# Side-chain replacements in a minibinder against a DUF4376 domain-containing protein

The target is a DUF4376 domain-containing protein.

Target sequence: MKKEQMVVSAIASTPHDVFFDDRDQAVPYTATADDVASTGQQIWQELQSGKWGEIAPFTVTPEMLEAAREARRQEIEAWRTEQEAKPFTFEWNGRIWNAGPDSLGRLSPVVMLAKSVTAQTHMAWSDADNQQVKLSMPELEELAAAMVQAQVDRNDEIYRRQREMKEELNNLEDLHSIRAFDVE

Starting binder sequence: GKEKYLDKEFAPIIMMDRGSGKIYIYVDGELKTYNNVDDALKELKKYYSEETISLLKKLFTAKSIEEIKKYFEEALEAAKENEESANLII

Computed backbone of the complex, before any changes:
């Protein structure tokens, strides 16, 4: 009964809507109010013996758990997309080189175009320390192949971490742990 | 350091097809094609010192294998001395 919560204005916010009410609903306290008149004191005692911060018990449903898991799965997917887009470095021929989608996108067309030049092509490519390194055409091709391999290897590591996180997430069975799951 | 090239300022990629005389410059995610040296150099002035630009001009107009090698080496050295980076395919 939403009317009785208004009667107790000083504590209305605690019962809430908690429904001192003599009707039974998805939300009401004890909807079998057939003894409301004779059990007013008993209802009062139940409220006092209950938990003020927990006057209406909160029940975690399977649907809430799965929604929380799905929200974290979406974060894991976004994390993977972000990780795959990040620049990184790799070692080749005793030097450290830049890699990542932008670096590969710059080098791949250059290798394709350079293959159409005459045999007397002079080439220099910058390493991760911005040192210009003179390369032959075979060396530029090898650098490009190594950069592709490095990207594949990194993406495989990201995929394995994604699987690991999804498995960890699926093993969590309480809402708090699922909502607190760190995607990293 | 190393991360600044990965984040914001990738060194230009400068390519020349000597058969056609076309110069390709890849910078800021865009490939630009120039049909003459002067227009290519106007773009490159945004990134390189006058010393390096002078040597790139000589490199682009070089006609012998010996001159190409000479100016290629000199342009790389000038870029290094001016703390500039270039990826050259000439």
């Amino acid at each position: 009964m939403k009317k009785e919560q208004m009667v107790v204005s000083a504590i209305a916010s605690t019962p809430h809507d908690v429904f001192f009410d003599d009707r039974d609903q998805a939300v009401p306290y004890t909807a079998t109010a057939d003894d409301v008149a004779s059990t007013g004191q008993q209802i009062w005692q139940e409220l006092q013996s209950g938990k003020w911060g927990e006057i209406a018990p909160f029940t975690v449903t399977p649907e809430m758990l799965e929604a929380a898991r799905e929200a974290r799965r979406q974060e894991i997917e976004a994390w993977r997309t972000e990780q795959e887009a990040k620049p990184f470095t790799f070692e080749w021929n005793g030097r450290i080189w830049n890699a990542g989608p932008d670096s590969l996108g710059r080098l791949s067309p250059v290798v394709m175009l350079a293959k159409s030049v005459t045999a007397q092509t002079h080439m220099a490519w910058s390493d991760a320390d911005n040192q210009q390194v003179k390369l032959s055409m075979p060396e530029l091709e090898e650098l490009a192949a190594a950069m592709v391999q490095a990207q594949v290897d990194r993406n495989d590591e990201i995929y394995r971490r994604q699987r690991e996180m999804k498995e960890e997430l699926n093993n969590l069975e309480d809402l708090h742990s699922i909502r607190a799951f760190d995607v990293e | 350091g190393k991360e600044k090239y990965l984040d914001k300022e990738f060194a230009p990629i400068i390519m020349m097809d000597r058969g056609s005389g076309k110069i390709y410059i890849y910078v800021d995610g865009e490939l630009k094609t120039y049909n003459n040296v002067d227009d290519a150099l106007k773009e490159l002035k945004k990134y390189y010192s006058e010393e390096t630009i002078s040597l790139l001009k000589k490199l682009f107009t070089a006609k012998s294998i010996e001159e190409i090698k000479k100016y290629f080496e000199e342009a790389l050295e000038a870029a290094k001395e001016n703390e500039e980076s270039a990826n050259l395919i000439i």

All structures and binding changes here are computed predictions, not laboratory measurements.

1. The first candidate combines M15L and N87F. The binder's M15, in strand 1, lies against target V110 and L113, while its N87, in strand 4, rests on target W125 and hydrogen-bonds to S126. The prediction for this pair is that binding is down, so the starting design remains the parent sequence. No reliable bound arrangement emerges. Phenylalanine cannot make asparagine's side-chain hydrogen bonds, a plausible cost, though the branched leucine may also fit poorly.

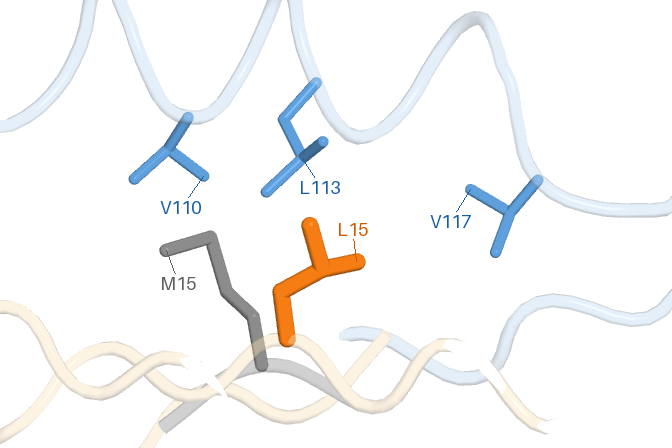
M15L is overlaid on the parent's pose, with the old side chain gray, the new one orange, and target V110, L113 and V117 blue. Dashes in these pictures mark polar contacts in a single prediction; the text goes by what most predictions agree on, which may be fewer bonds.

2. Y26P accompanies N87F. The binder's Y26, in strand 2, leans on target R106, and N87 meets target W125 and S126. This variant is predicted to bind less avidly than the parent sequence and is set aside. Its placement on the target is uncertain. Proline removes both an aromatic surface and a backbone NH, so it may disturb the strand on top of any cost from N87F.

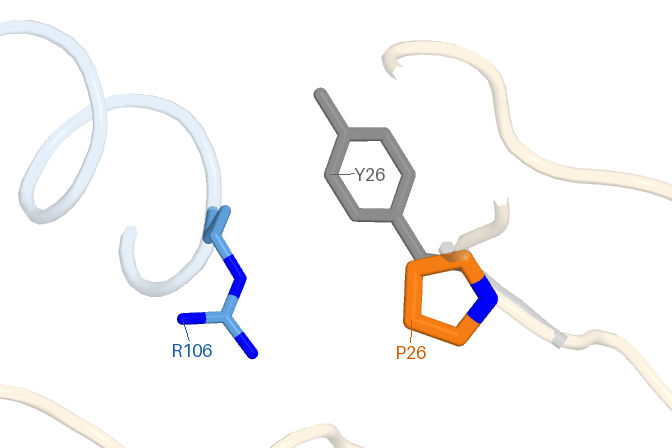
Y26P is overlaid on the parent's pose beside target R106.

3. I68Y and F72A alter binder helix 4, where I68 touches target H122 and F72 spreads across target H122, M123, A124 and K134. Once both replacements are made, the binder is expected to grip more loosely than the parent sequence, which stays. The new contacts cannot be assigned. Alanine probably leaves bare much of the surface that the ring covers, but its effect is not separated from that of I68Y.

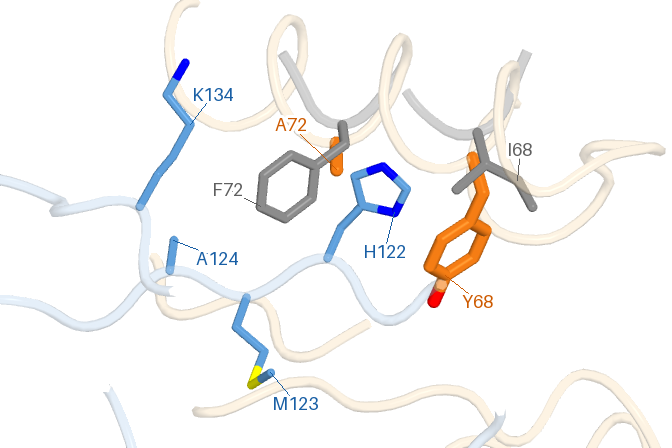
F72A and I68Y are overlaid on the parent's pose near target H122, M123, A124 and K134.

4. K2I changes a helix 1 residue with no lasting target contact, and I13G changes a strand 1 residue nestled against target R106, V110 and W125. Given these replacements, predicted binding drops, and neither is kept. The binder finds no well-defined position. Glycine offers no side chain and forms strands poorly, making I13G the likelier cause.

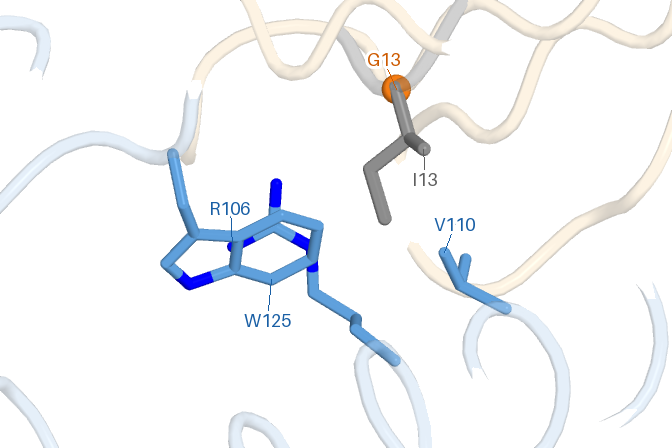
I13G is overlaid on the parent's pose among target R106, V110 and W125.

5. This candidate carries F72H and S85H. Binder F72 covers target H122 through A124 and K134, while S85, in a loop, hydrogen-bonds to the backbone of target N130. The computed verdict is that binding is down, and the parent sequence stands. No trustworthy complex is available to inspect. Histidine may be too polar for position 72, too bulky for position 85, or both.

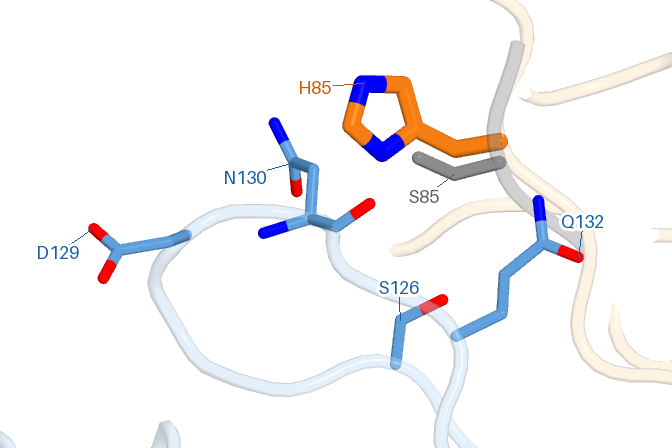
S85H is overlaid on the parent's pose near target S126, D129, N130 and Q132.

6. I13A and E73D each shorten a side chain. Binder I13 contacts target R106, V110 and W125, and E73, in helix 4, forms a salt bridge with target K134. The variant is expected to bind less avidly than the parent sequence and is discarded. Its bound geometry is unresolved. Alanine lacks the β-branching that favors a strand, and aspartate may keep the charge without reaching the lysine.

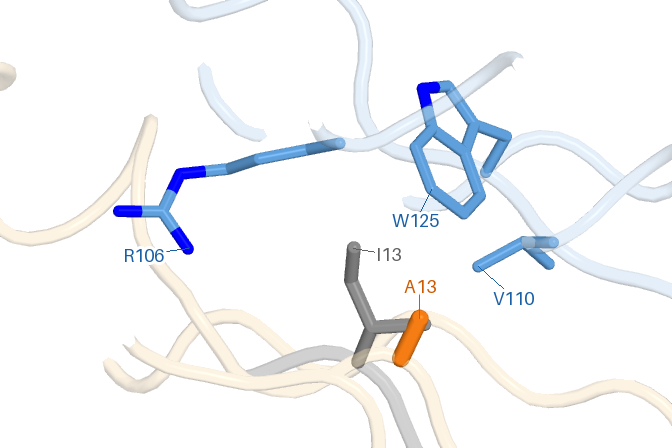
I13A is shown with target R106, V110 and W125.

7. K8P is paired with I89F. Binder K8 sits in a loop without a steady target partner, and I89, in strand 4, lies against target V110 and M123. With both in place, the binder is predicted to grip far more tightly, and it becomes the parent sequence. F89 keeps the isoleucine's partners and adds target W125 and L140. P8 touches target N130, and its backbone hydrogen-bonds to target R106. The binder also shifts, so that its E9 bonds to target N98 and S103 while its F10 leaves R106. The larger ring plausibly fills a hydrophobic hollow as proline stiffens the loop, but their contributions cannot be separated.

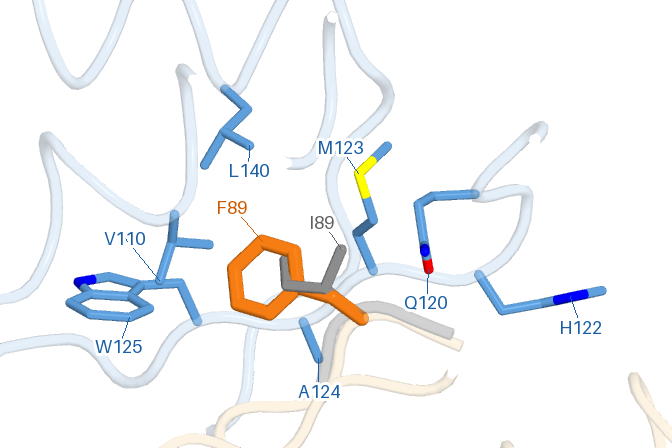
I89F is shown among target residues including V110, M123, W125 and L140.

8. S85Y and L88G come next. Binder S85 now hydrogen-bonds to target S126 and N130, and L88, in strand 4, pairs backbone to backbone with target A124. Given these replacements, modelled binding drops sharply, and the parent sequence is retained. No dependable docking results. Tyrosine may crowd a tight polar site, while glycine, though capable of the same backbone bond as leucine, may loosen the strand.

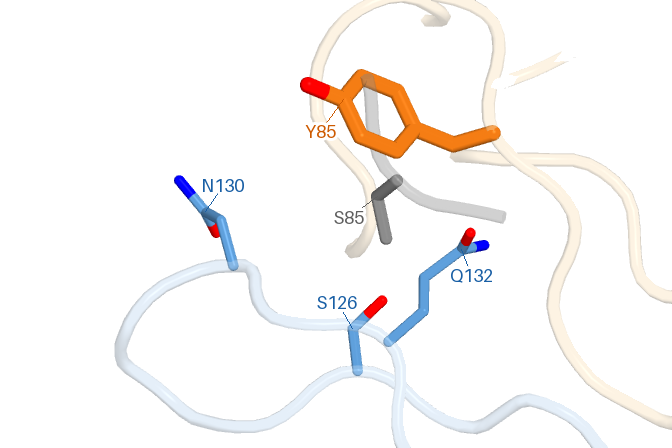
S85Y is shown with target S126, N130 and Q132.

9. K80R is combined with N87F. Binder K80, in helix 4, only grazes target Q131 and Q132, whereas N87 rests on target W125 and bonds to S126. The prediction is that binding is far down, so neither is adopted. The interface cannot be placed with confidence. N87F has now fared poorly alongside three different replacements, which suggests that the amide's hydrogen bonds matter more than an aromatic neighbor for W125.

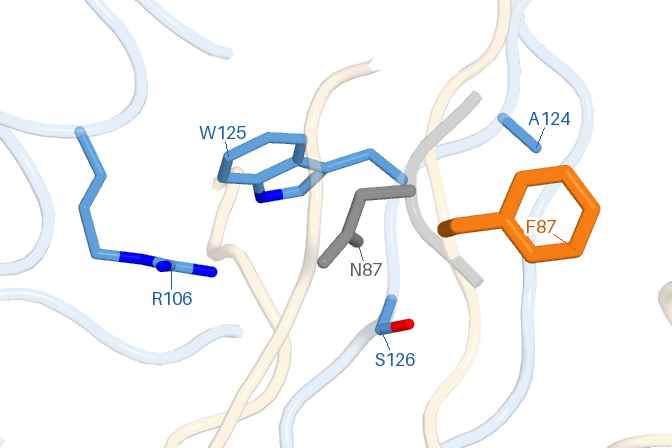
N87F is overlaid on the parent's pose near target R106, A124, W125 and S126.

10. This candidate joins L76I to F89P. Binder L76, in helix 4, contacts target A124, Q132 and K134, and F89 sits among target V110, M123, W125 and L140. The variant is predicted to bind far less avidly than the parent sequence and is dropped. Its contacts are indeterminate. Proline probably both vacates the hollow and distorts strand 4, and isoleucine may suit the helix less well than leucine.

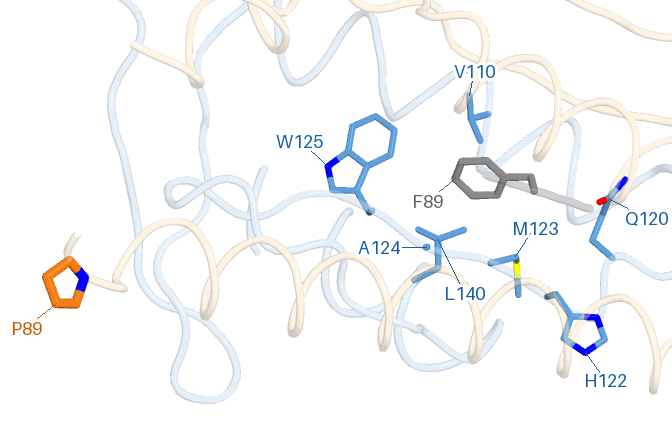
F89P is overlaid on the parent's pose near target V110, M123, W125 and L140.

11. F72Y and L88P change the binder ring lying over target H122 through A124 and K134, and the residue whose backbone pairs with A124. Once they are made, the expected grip is far looser than that of the parent sequence, which carries on. No convincing complex forms in the prediction. Proline has no NH to offer a neighboring strand and is the stronger suspect, leaving the effect of tyrosine's hydroxyl unknown.

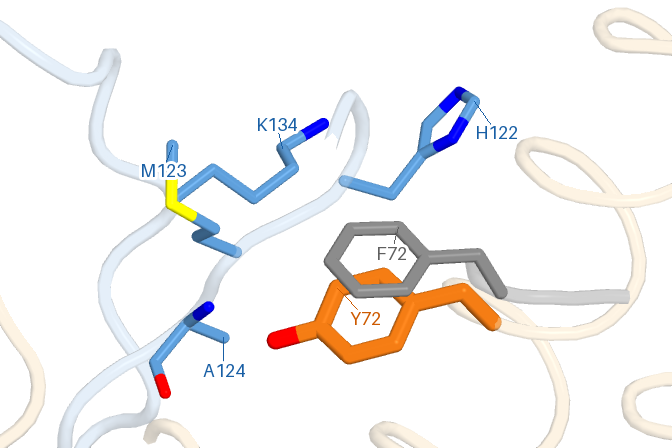
F72Y is overlaid on the parent's pose beside target H122, M123, A124 and K134.

12. I65E comes with E83G. Binder I65, in helix 4, has no persistent target contact, and loop residue E83 hydrogen-bonds through its backbone to target N130. Given this pair, predicted binding rises, and the candidate becomes the parent sequence. G83 preserves the backbone bond, E65 brushes target T121 and H122, and binder R18 gains a hydrogen bond to T121. Glycine may let the loop turn more easily, but these modest contact changes do not clearly explain the gain.

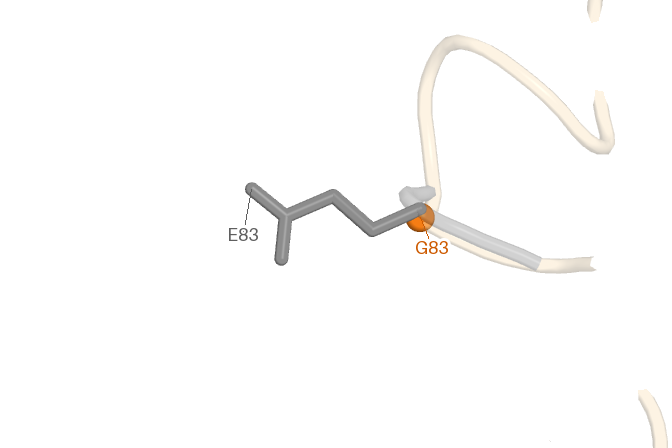
E83G is shown, with no target residue near enough to be drawn.

13. P8V and I90L lie near opposite ends of the binder. P8 contacts target R106 and N130, while I90 ends strand 4, bonding through its backbone to target Q120, T121 and H122 and resting against H122. The computed verdict is that binding is far down, and the parent sequence holds. V8 keeps proline's partners and adds target S126. L90 retains the backbone bonds but no longer rests on H122. Elsewhere, binder E65 gains a hydrogen bond to H122, and binder L6 loses one to N130. Lost loop rigidity or terminal packing may contribute, although the contacts change little for so large a fall.

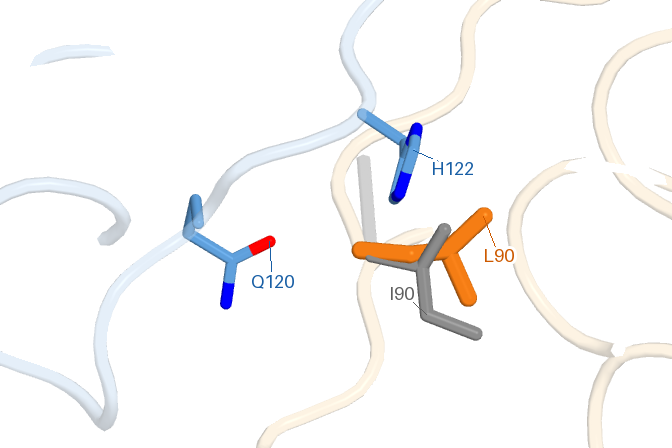
I90L is shown with target Q120 and H122.

14. S85L and I90Q replace the serine bonded to target S126 and N130 and the isoleucine aligned with target Q120 through H122. The variant is expected to bind far less avidly than the parent sequence and is not kept. L85 merely skims the target, and Q90 holds on to H122 but loses the bonds to Q120 and T121. Binder R18 and G83 also lose hydrogen bonds, though E9 and A86 gain them. The loss of serine's hydroxyl may unsettle the loop, a reading consistent with the histidine and tyrosine candidates, while glutamine may anchor the strand's end less well.

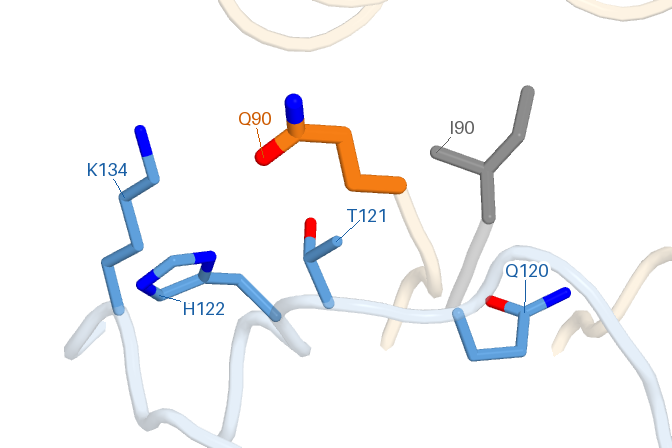
I90Q is shown with target Q120, T121, H122 and K134.

15. G83H and L88T alter binder residues that bond through their backbones, to target N130 and A124 respectively. With both made, the binder is predicted to grip far more loosely than the parent sequence, which remains. Its position on the target is unclear. Histidine may fit the loop poorly, or leucine may support the binder's own packing. The parent's contacts do not settle the cause, since neither bond needs a particular side chain.

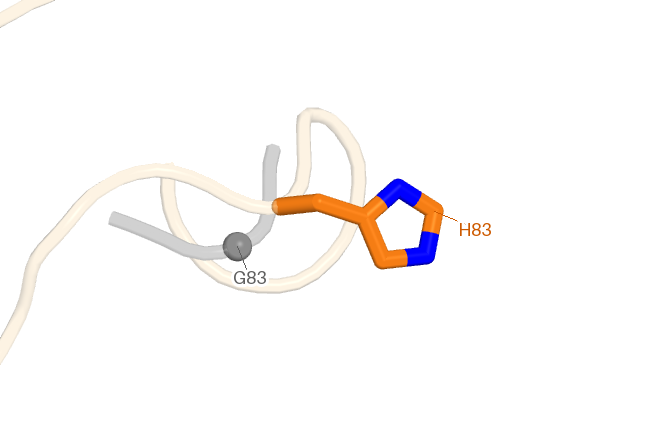
G83H is overlaid on the parent's pose, with no target residue close enough to appear.

16. E65R and I68Y occupy neighboring turns of binder helix 4. E65 lightly touches target T121 and H122, and I68 now only grazes H122. Given these replacements, computed binding drops, and the parent sequence is unchanged. R65 finds no stable partner and Y68 still only grazes H122, while binder E9 gains a backbone bond to target R106. The larger side chains seem to add nothing useful, and the charge reversal may be unfavorable, but the contacts give no firm explanation.

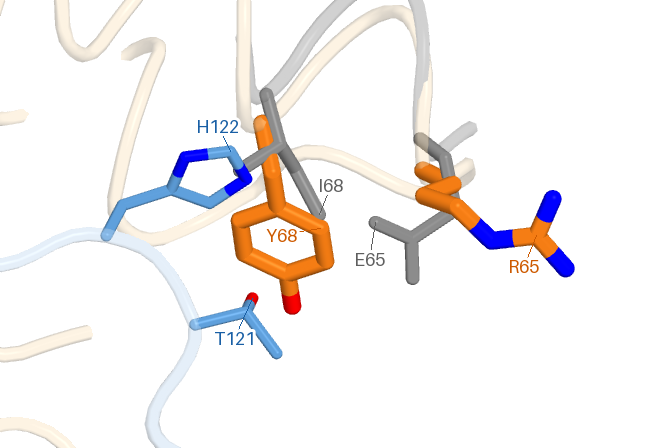
I68Y and E65R are shown with target T121 and H122.

17. I13T is paired with K69D. Binder I13 lies against target R106, V110 and W125, and K69, in helix 4, leans on target H122. The prediction is that binding is up, and both replacements are kept. T13 touches only W125, while D69 hydrogen-bonds to H122. Binder M15 gains contact with target P109, and the backbones of binder E9 and R18 bond to target R106 and Q120 respectively. In exchange, binder P8 and A11 lose their bonds to R106, and E9 its bond to target S103. Aspartate may suit the histidine better than lysine does, and threonine, unlike glycine or alanine, preserves β-branching in the strand. Neither can be credited alone.

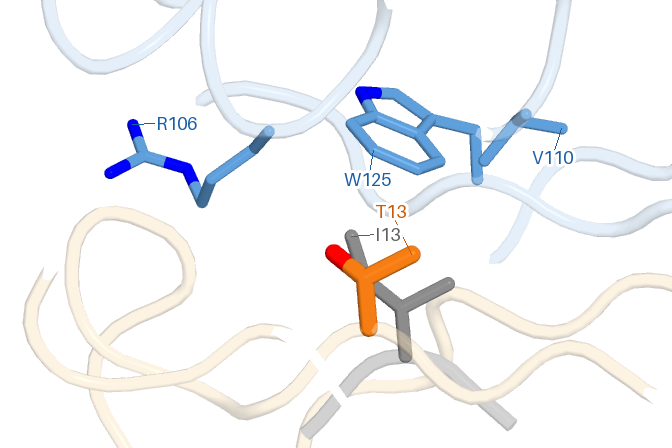
I13T is shown with target R106, V110 and W125.

Candidate 17 is the best overall. It carries K8P, I13T, I65E, K69D, E83G and I89F, has a confidently modelled interface, and is predicted to bind far better than the starting design.

Final binder sequence: GKEKYLDPEFAPTIMMDRGSGKIYIYVDGELKTYNNVDDALKELKKYYSEETISLLKKLFTAKSEEEIDKYFEEALEAAKENGESANLFI

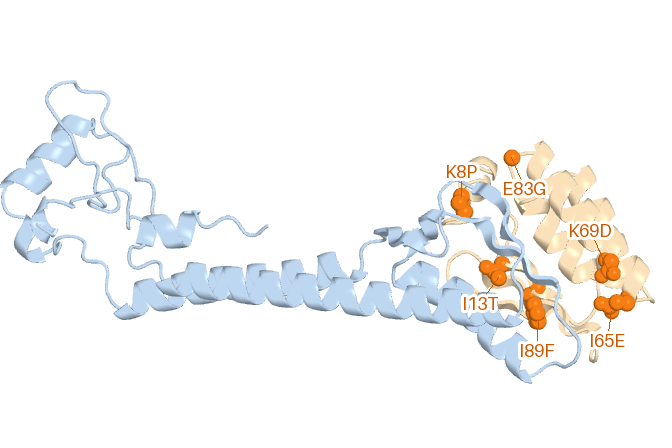
The final complex shows the target in pale blue and the binder in pale orange, with side chains that differ from the start as orange spheres.

The predictions favor a binder that pairs its backbone, at positions 86, 88 and 90, with target S126, A124 and H122. Because replacements come in pairs, individual side-chain preferences are inferences. Along this segment they point to a small hydroxyl at 85, a hydrogen-bonding amide at 87, leucine at 88 and isoleucine at 90. Position 89 appears to want a large aromatic ring for the hydrophobic patch around target V110, L113, M123 and M137.

On one flank, the favored binder has a β-branched residue at 13 against target W125, methionine at 15 over target P109, V110 and L113, and tyrosine at 26 beside target R106. On the other, helix 4 presents hydrophobic F72 and L76, with acidic D69 and E73 meeting target H122 and K134 respectively. Proline at 8 and glycine at 83 appear to suit the loops. The predictions argue against proline or glycine in the contacting strands, bulky residues at 85, phenylalanine at 87, and alanine at 13 or 72.